Nanobody mutations against a bacterial DUF5678 domain-containing protein

Target, a DUF5678 domain-containing protein: MVPQQKRKHSDFNWLNKNMHKLQNSYAGKVIAVVNKTVSAGKTALEAYNKSKKLFPFQEPLMSAVPSKDCLLL

Starting nanobody: QVQLVETGGGLVQTGGSLRLSCKASGRTSDTASMGWFRQAPGKERDFVAKILFIGDSTTYADSVKGRFTISRDNASNMVYLLMNNLKPEDTAVYYCAASNHVNLDGNYEGLYDYWGQGTQVTVSS

Computed backbone of the complex, before any changes:
């Protein structure tokens, strides 16, 4: 059984590698990530509740999805 | 609630083609992915193809790669499965499925919240 902390660390690394794929569709939303599965909402509660429907005993990694238009100056 | 209706099944000869359609209706604004599964007589339901609504990214089971194409119409809530070069082993009931979630790697039934009743595809030799 994977401990909750180790699973969240793995999902964090996965999210960092894959955020660029999510930004076009989810910019300005909040996402909840469990086992590389993404649930999105306009609010953190909405994303969390969607994630809990699929994974009722897992705590999701919560993240905002920034816009790609955030210019690096 | 999302309702899914499959159409386009039927009887076709080996080497033939069919296009399955799936219309999603109801509360579809949260739908994030759709896919096709199939169940042959006496077998478990198997993954066929999925499309993620982010970027229209597609994934296929190895047994159908190069022969089947999943696509969607952004405006109509329609998802299609174009099946070319059909073989007798493709004979199954084909189910459309929809999810409010995205998984880039996973293709299992538990990811899908909504299911159609299925459409029969029969490939004769």
């Amino acid at each position: 059984m994977v401990p909750q902390q180790k699973r969240k660390h793995s999902d964090f690394n996965w999210l960092n590698k894959n955020m660029h794929k999510l930004q076009n569709s989810y910019a300005g939303k909040v996402i909840a990530v469990v086992n590389k599965t993404v649930s999105a909402g306009k609010t953190a509660l909405e994303a969390y509740n969607k994630s809990k429907k699929l994974f009722p005993f897992q705590e999701p990694l919560m993240s905002a999805v920034p816009s790609k238009d955030c210019l690096l100056l | 609630q999302v309702q899914l209706v499959e159409t386009g099944g039927g009887l076709v000869q080996t080497g033939g083609s069919l296009r399955l359609s799936c219309k999603a209706s109801g509360r579809t604004s949260d739908t994030a992915s759709m896919g096709w599964f199939r169940q042959a007589p006496g077998k478990e339901r198997d993954f066929v193809a999925k499309i993620l609504f982010i970027g229209d990214s597609t994934t296929y089971a190895d047994s159908v790669k190069g022969r089947f194409t999943i696509s969607r119409d952004n405006a109509s809530n329609m998802v299609y499965l174009l099946m070319n070069n059909l073989k007798p082993e493709d004979t199954a009931v084909y189910y459309c499925a929809a999810s409010n979630h995205v998984n880039l790697d996973g293709n299992y039934e538990g990811l899908y919240d909504y299911w159609g009743q299925g459409t029969q595809v029969t490939v004769s030799s």

The site spans target helices and a strand, Thr37 to Ser39. In the nanobody's CDR3, Val102 pairs backbones with target Val38, His101 and Asn103 hydrogen-bond to target Ser39 and Thr37 respectively, and Leu104 rests against target Trp14 and Asn18. CDR2 Ile54 meets target Ser25 and Tyr26, while CDR1 Asp30 forms a salt bridge with target Lys50. Numbering is sequential along each chain. All structures and binding effects are computed from modelled interfaces, not measured.

1. With the starting nanobody as the reference, what do p.Phe53Asp in CDR2 and p.Tyr108Ala and p.Tyr114Trp in CDR3 do? The candidate comes out behind in the prediction. Of the original residues, only Tyr108 reaches the target, grazing Phe55. The candidate cannot be placed reliably, and so slight a contact hardly explains why.

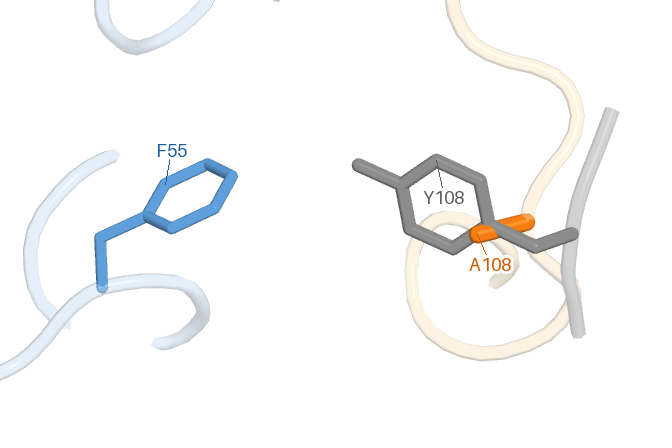
Binder p.Tyr108Ala near target Phe55, with the old side chain gray, the new orange and target residues blue. These views use one predicted model apiece and draw its polar contacts as dashes; some don't hold up in repeat predictions, and the text doesn't count them.

2. How does p.Asp113Ser in CDR3 fare? Predicted affinity is far higher, and this becomes the reference. Neither side chain keeps contact with the target, although binder Leu104 now also reaches target Lys21. Removing the charge may help indirectly, by changing how the loop sits.

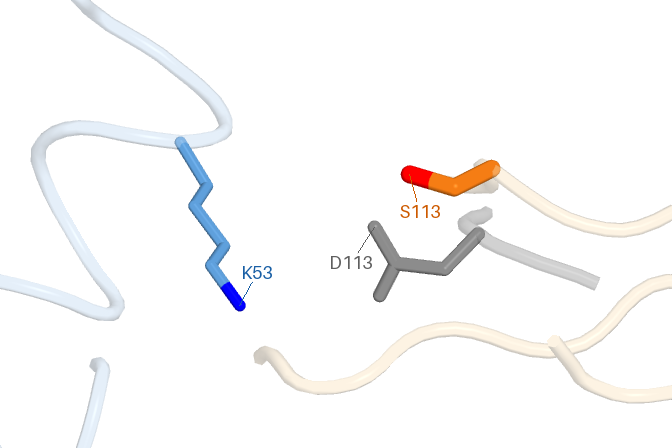
Binder p.Asp113Ser, shown with target Lys53.

3. What follows from p.Leu104Val and p.Leu111Phe, both in CDR3? The candidate falls far behind in the prediction. Leu104 had nestled against target Trp14, Asn18 and Lys21, and Leu111 had brushed target Thr37; now no dependable complex emerges. Valine may be too short for its patch, though either mutation could be responsible.

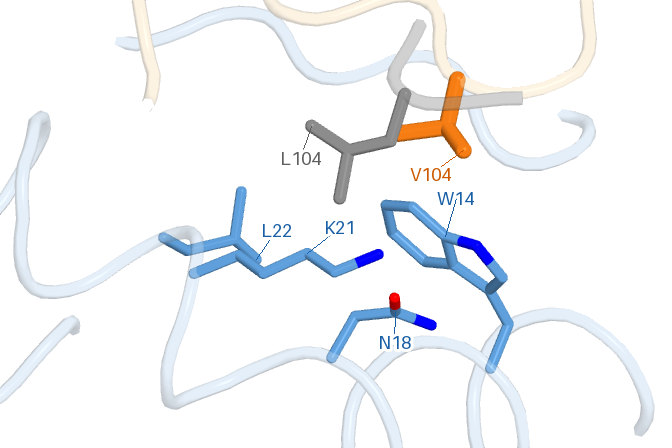
Binder p.Leu104Val beside target Trp14, Asn18, Lys21 and Leu22.

4. What happens with p.Ile54Leu in CDR2 and p.Leu111Ala in CDR3? Predicted affinity is much lower. In the reference, Ile54 lies against target Ser25 and Tyr26 and Leu111 skims target Thr37, whereas the candidate's placement is uncertain. Altered branching at 54 or lost loop support at 111 might be the cause.

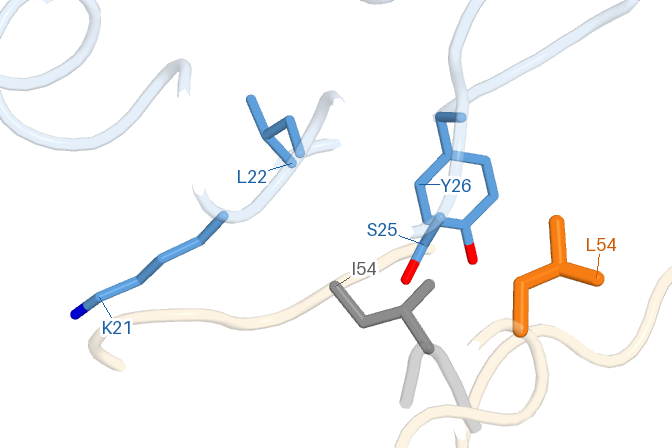
Binder p.Ile54Leu beside target Lys21, Leu22, Ser25 and Tyr26.

5. How do the CDR3 mutations p.Asn103Asp, p.Asp105Arg and p.Gly110Ser compare with the reference? They come out far behind in the prediction. Asn103 and Asp105 had hydrogen-bonded to target Thr37 and Trp14 respectively, with Gly110 just reaching target Leu54. No trustworthy arrangement replaces this, but arginine near target Lys36 could plausibly bring repulsion.

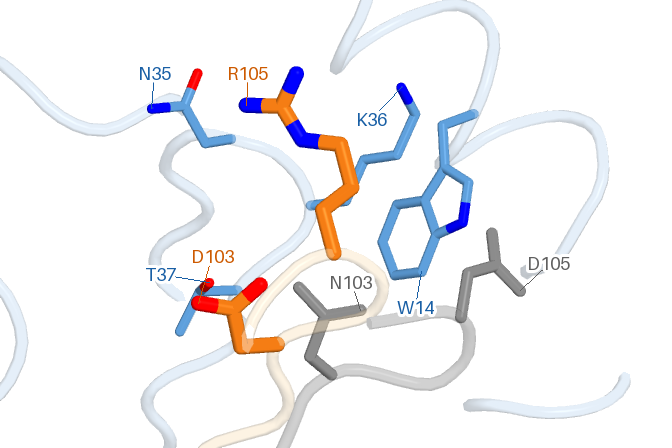
Binder p.Asn103Asp and p.Asp105Arg with target Trp14, Asn35, Lys36 and Thr37.

6. What about p.Asp30Arg, p.Ile54Ala and p.Leu104Ser, one in each CDR? Predicted affinity drops steeply. The charge that paired with target Lys50 is reversed, and the hydrophobic side chains facing target Tyr26 and Trp14 shrink. Each could hurt, and the unresolved complex cannot separate them.

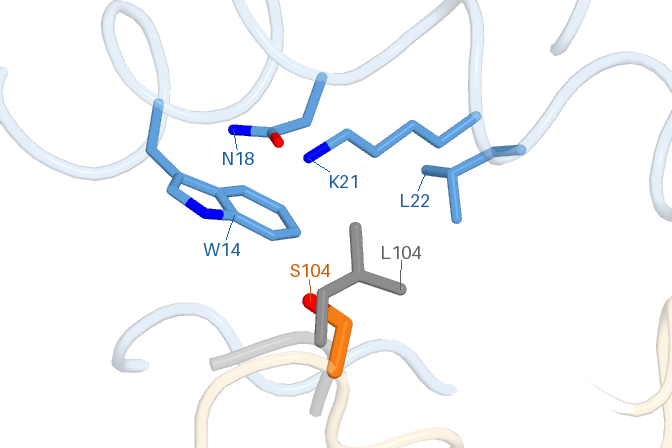
Binder p.Leu104Ser, overlaid on the reference pose, with target Trp14, Asn18, Lys21 and Leu22.

7. Where do p.Ile54Phe in CDR2 and p.Leu104Ile in CDR3 leave the candidate? It lands far behind in the prediction. The old residues lay against the target around Tyr26 and Trp14 respectively; the new ones cannot be located with confidence. Both remain hydrophobic, suggesting that shape matters at one position or both.

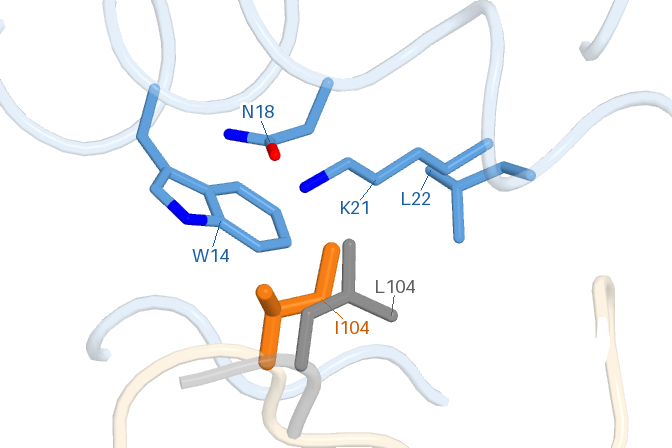
Binder p.Leu104Ile beside target Trp14, Asn18, Lys21 and Leu22.

8. What results from p.Ala32Gly in CDR1 with p.His101Phe and p.Val102Lys in CDR3? Predicted affinity is lower. The nanobody docks differently: residue 101 trades target Thr37, Ser39 and Leu54 for Ala44, Tyr48 and Met62, while residue 102 leaves target Val38 for Glu59. Residue 32 loses its faint contact with target Tyr26. Phenylalanine cannot reproduce histidine's side-chain hydrogen bonding, which may contribute to the move.

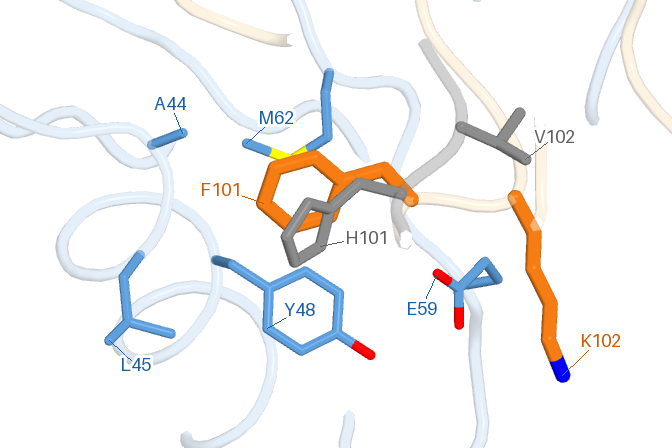
Binder p.His101Phe and p.Val102Lys near target Ala44, Tyr48, Glu59 and Met62, with the old binder overlaid on the new pose.

9. How do p.Val102Arg and p.Asp105Leu in CDR3 fare? The prediction puts them far behind. Val102 had paired with the backbone of target Val38, and Asp105 had hydrogen-bonded to target Trp14. The new binding mode is unclear, but arginine may crowd the strand, and leucine lacks aspartate's polar group.

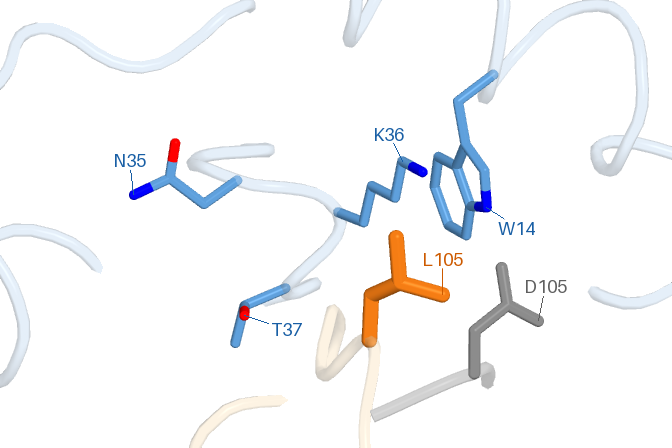
Binder p.Asp105Leu, overlaid on the reference pose, with target Trp14, Asn35, Lys36 and Thr37.

10. What is the effect of p.Ala32Arg in CDR1 and p.Leu104Met in CDR3? Much lower predicted affinity results. Ala32 had grazed target Tyr26, and Leu104 had covered target Trp14, Asn18 and Lys21. The candidate finds no convincing position, perhaps because arginine is too bulky or methionine too flexible.

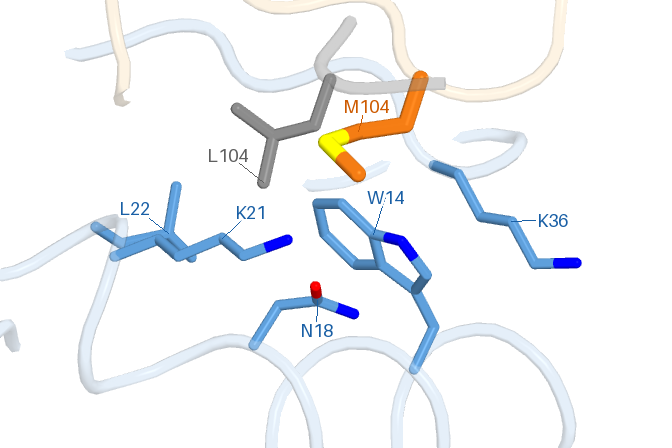
Binder p.Leu104Met among target Trp14, Asn18, Lys21, Leu22 and Lys36.

11. What do p.Val102Met and p.Leu104Phe in CDR3 do together? They come out behind in the prediction. Met102 keeps the backbone bond and adds packing against target Tyr26 and Val38, while Phe104 retains target Trp14 and Lys21 but loses Asn18. Binder Ile54, His101 and Asn103 also gain contacts, so the interface offers no clear explanation.

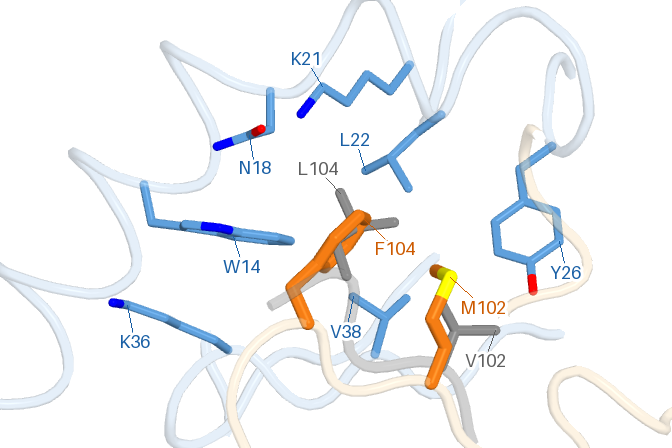
Binder p.Val102Met and p.Leu104Phe with target Trp14, Asn18, Lys21, Tyr26 and Val38.

12. How does pairing p.Asp30Tyr in CDR1 with p.Ile54Leu in CDR2 turn out? Predicted affinity is far lower. Tyrosine cannot form the salt bridge to target Lys50, leucine reshapes the side chain facing target Ser25 and Tyr26, and the modelled complex is unreliable. Candidate 4 shares Leu54, but neither isolates it.

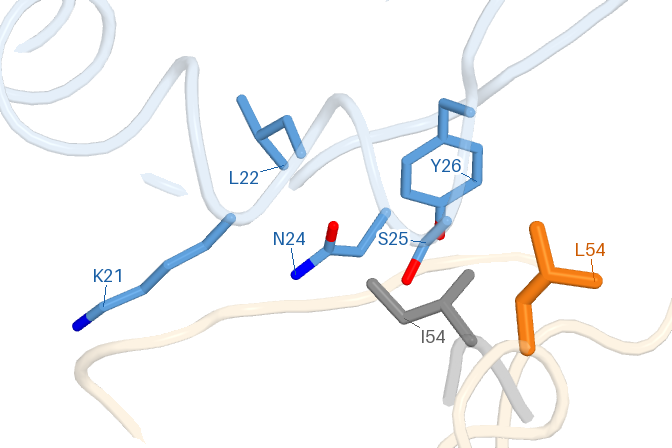
Binder p.Ile54Leu near target Leu22, Asn24, Ser25 and Tyr26.

13. What about p.Thr31Ile in CDR1 with p.Asn103Ser and p.Leu104Phe in CDR3? This candidate comes out ahead in the prediction and becomes the reference. Residue 104 keeps target Trp14 and exchanges Asn18 and Lys21 for Leu22, a hydrophobic setting that may suit an aromatic ring. Ser103 only brushes target Lys36 and Thr37, replacing a hydrogen bond to Thr37, and binder His101 stops packing there. Residue 31 has no lasting contact before or after. Candidate 11 also carries Phe104, so the ring alone cannot be credited.

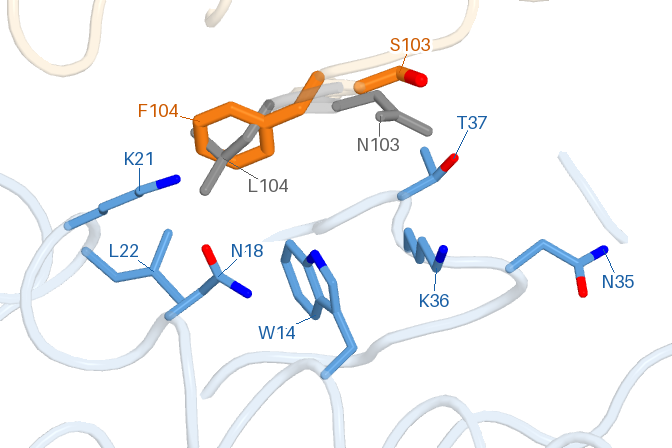
Binder p.Asn103Ser and p.Leu104Phe with target Trp14, Leu22, Lys36 and Thr37.

14. What follows from p.Ile54Val in CDR2 and p.Val102Ala in CDR3? Predicted affinity is higher, and both join the reference. Where Ile54 met only target Tyr26, Val54 also reaches Leu22 and Ser25. Ala102 preserves the backbone bond to target Val38, and binder Asp105 gains contact with target Lys36. Smaller side chains may let the loops settle closer.

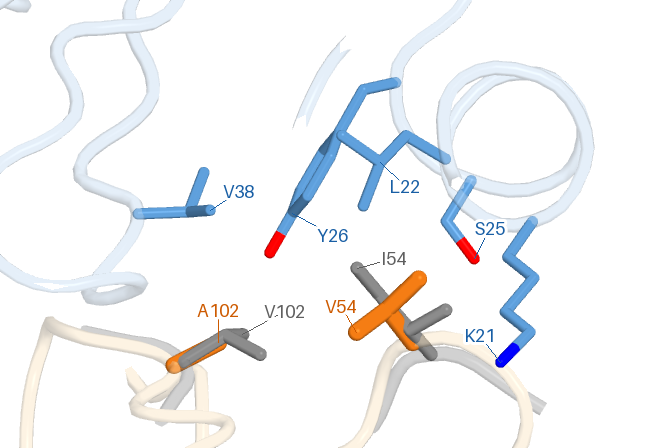
Binder p.Ile54Val and p.Val102Ala with target Leu22, Ser25, Tyr26 and Val38.

15. How do p.Val54Phe in CDR2 and p.His101Ser and p.Gly110Ala in CDR3 compare? They fall far behind in the prediction. Phe54 keeps target Leu22 but gives up Ser25 and Tyr26 for Lys21. Ser101 still bonds to target Ser39, yet lacks histidine's packing against Lys50 and Leu54. Residue 110 skims target Leu54 as before, so lost packing at 54 and 101 is a plausible cause.

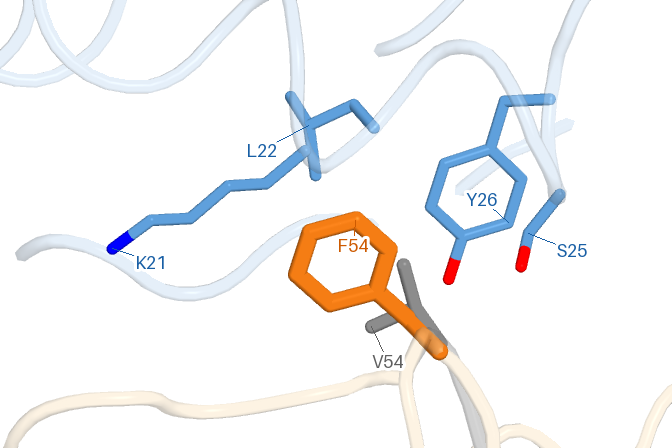
Binder p.Val54Phe beside target Lys21, Leu22, Ser25 and Tyr26.

16. What happens with p.Ala32Gly in CDR1 and p.Ser103Gln in CDR3? Predicted affinity is much lower. In the current reference, Ser103 rests on and hydrogen-bonds to target Thr37, and Ala32 grazes target Tyr26. The candidate has no reliable placement; glutamine may be too long, or glycine may loosen CDR1.

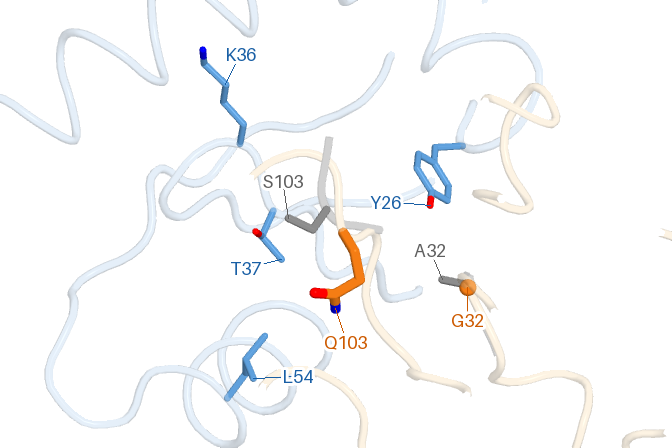
Binder p.Ser103Gln and p.Ala32Gly, overlaid on the reference pose, with target Tyr26, Lys36, Thr37 and Leu54.

Candidate 14 is the best overall, with a confidently modelled interface and far higher predicted affinity than the start. It carries p.Thr31Ile, p.Ile54Val, p.Val102Ala, p.Asn103Ser, p.Leu104Phe and p.Asp113Ser.

Final nanobody: QVQLVETGGGLVQTGGSLRLSCKASGRTSDIASMGWFRQAPGKERDFVAKILFVGDSTTYADSVKGRFTISRDNASNMVYLLMNNLKPEDTAVYYCAASNHASFDGNYEGLYSYWGQGTQVTVSS

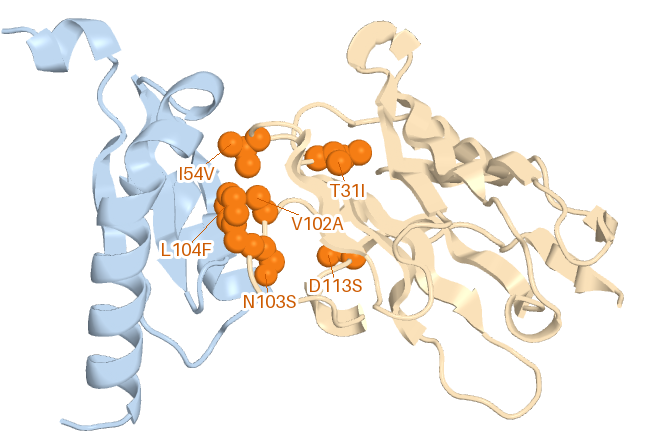
The final complex, with the target pale blue, the binder pale orange and side chains that differ from the start as orange spheres.

The predictions favor a CDR3 that runs along the target strand, with backbone bonds from a small Ala102 to target Val38 and from Phe104 to target Lys36. That aromatic residue lies against target Trp14, Leu22, Lys36 and Val38. Around it, they favor a compact polar Ser103 for target Thr37, and His101 both to bond with target Ser39 and to cover Lys50 and Leu54. A small branched Val54 suits target Leu22, Ser25 and Tyr26, while acidic Asp30 and Asp105 pair with target Lys50 and Lys36. Serine over aspartate at binder position 113 is the only preference tested alone.

The predictions disfavor candidates that remove the acid at binder position 30 or 105, replace His101, put leucine or phenylalanine at 54, put long side chains at 102, or put valine, isoleucine, serine or methionine at 104. Each of these cautions rests on mutations made in combination.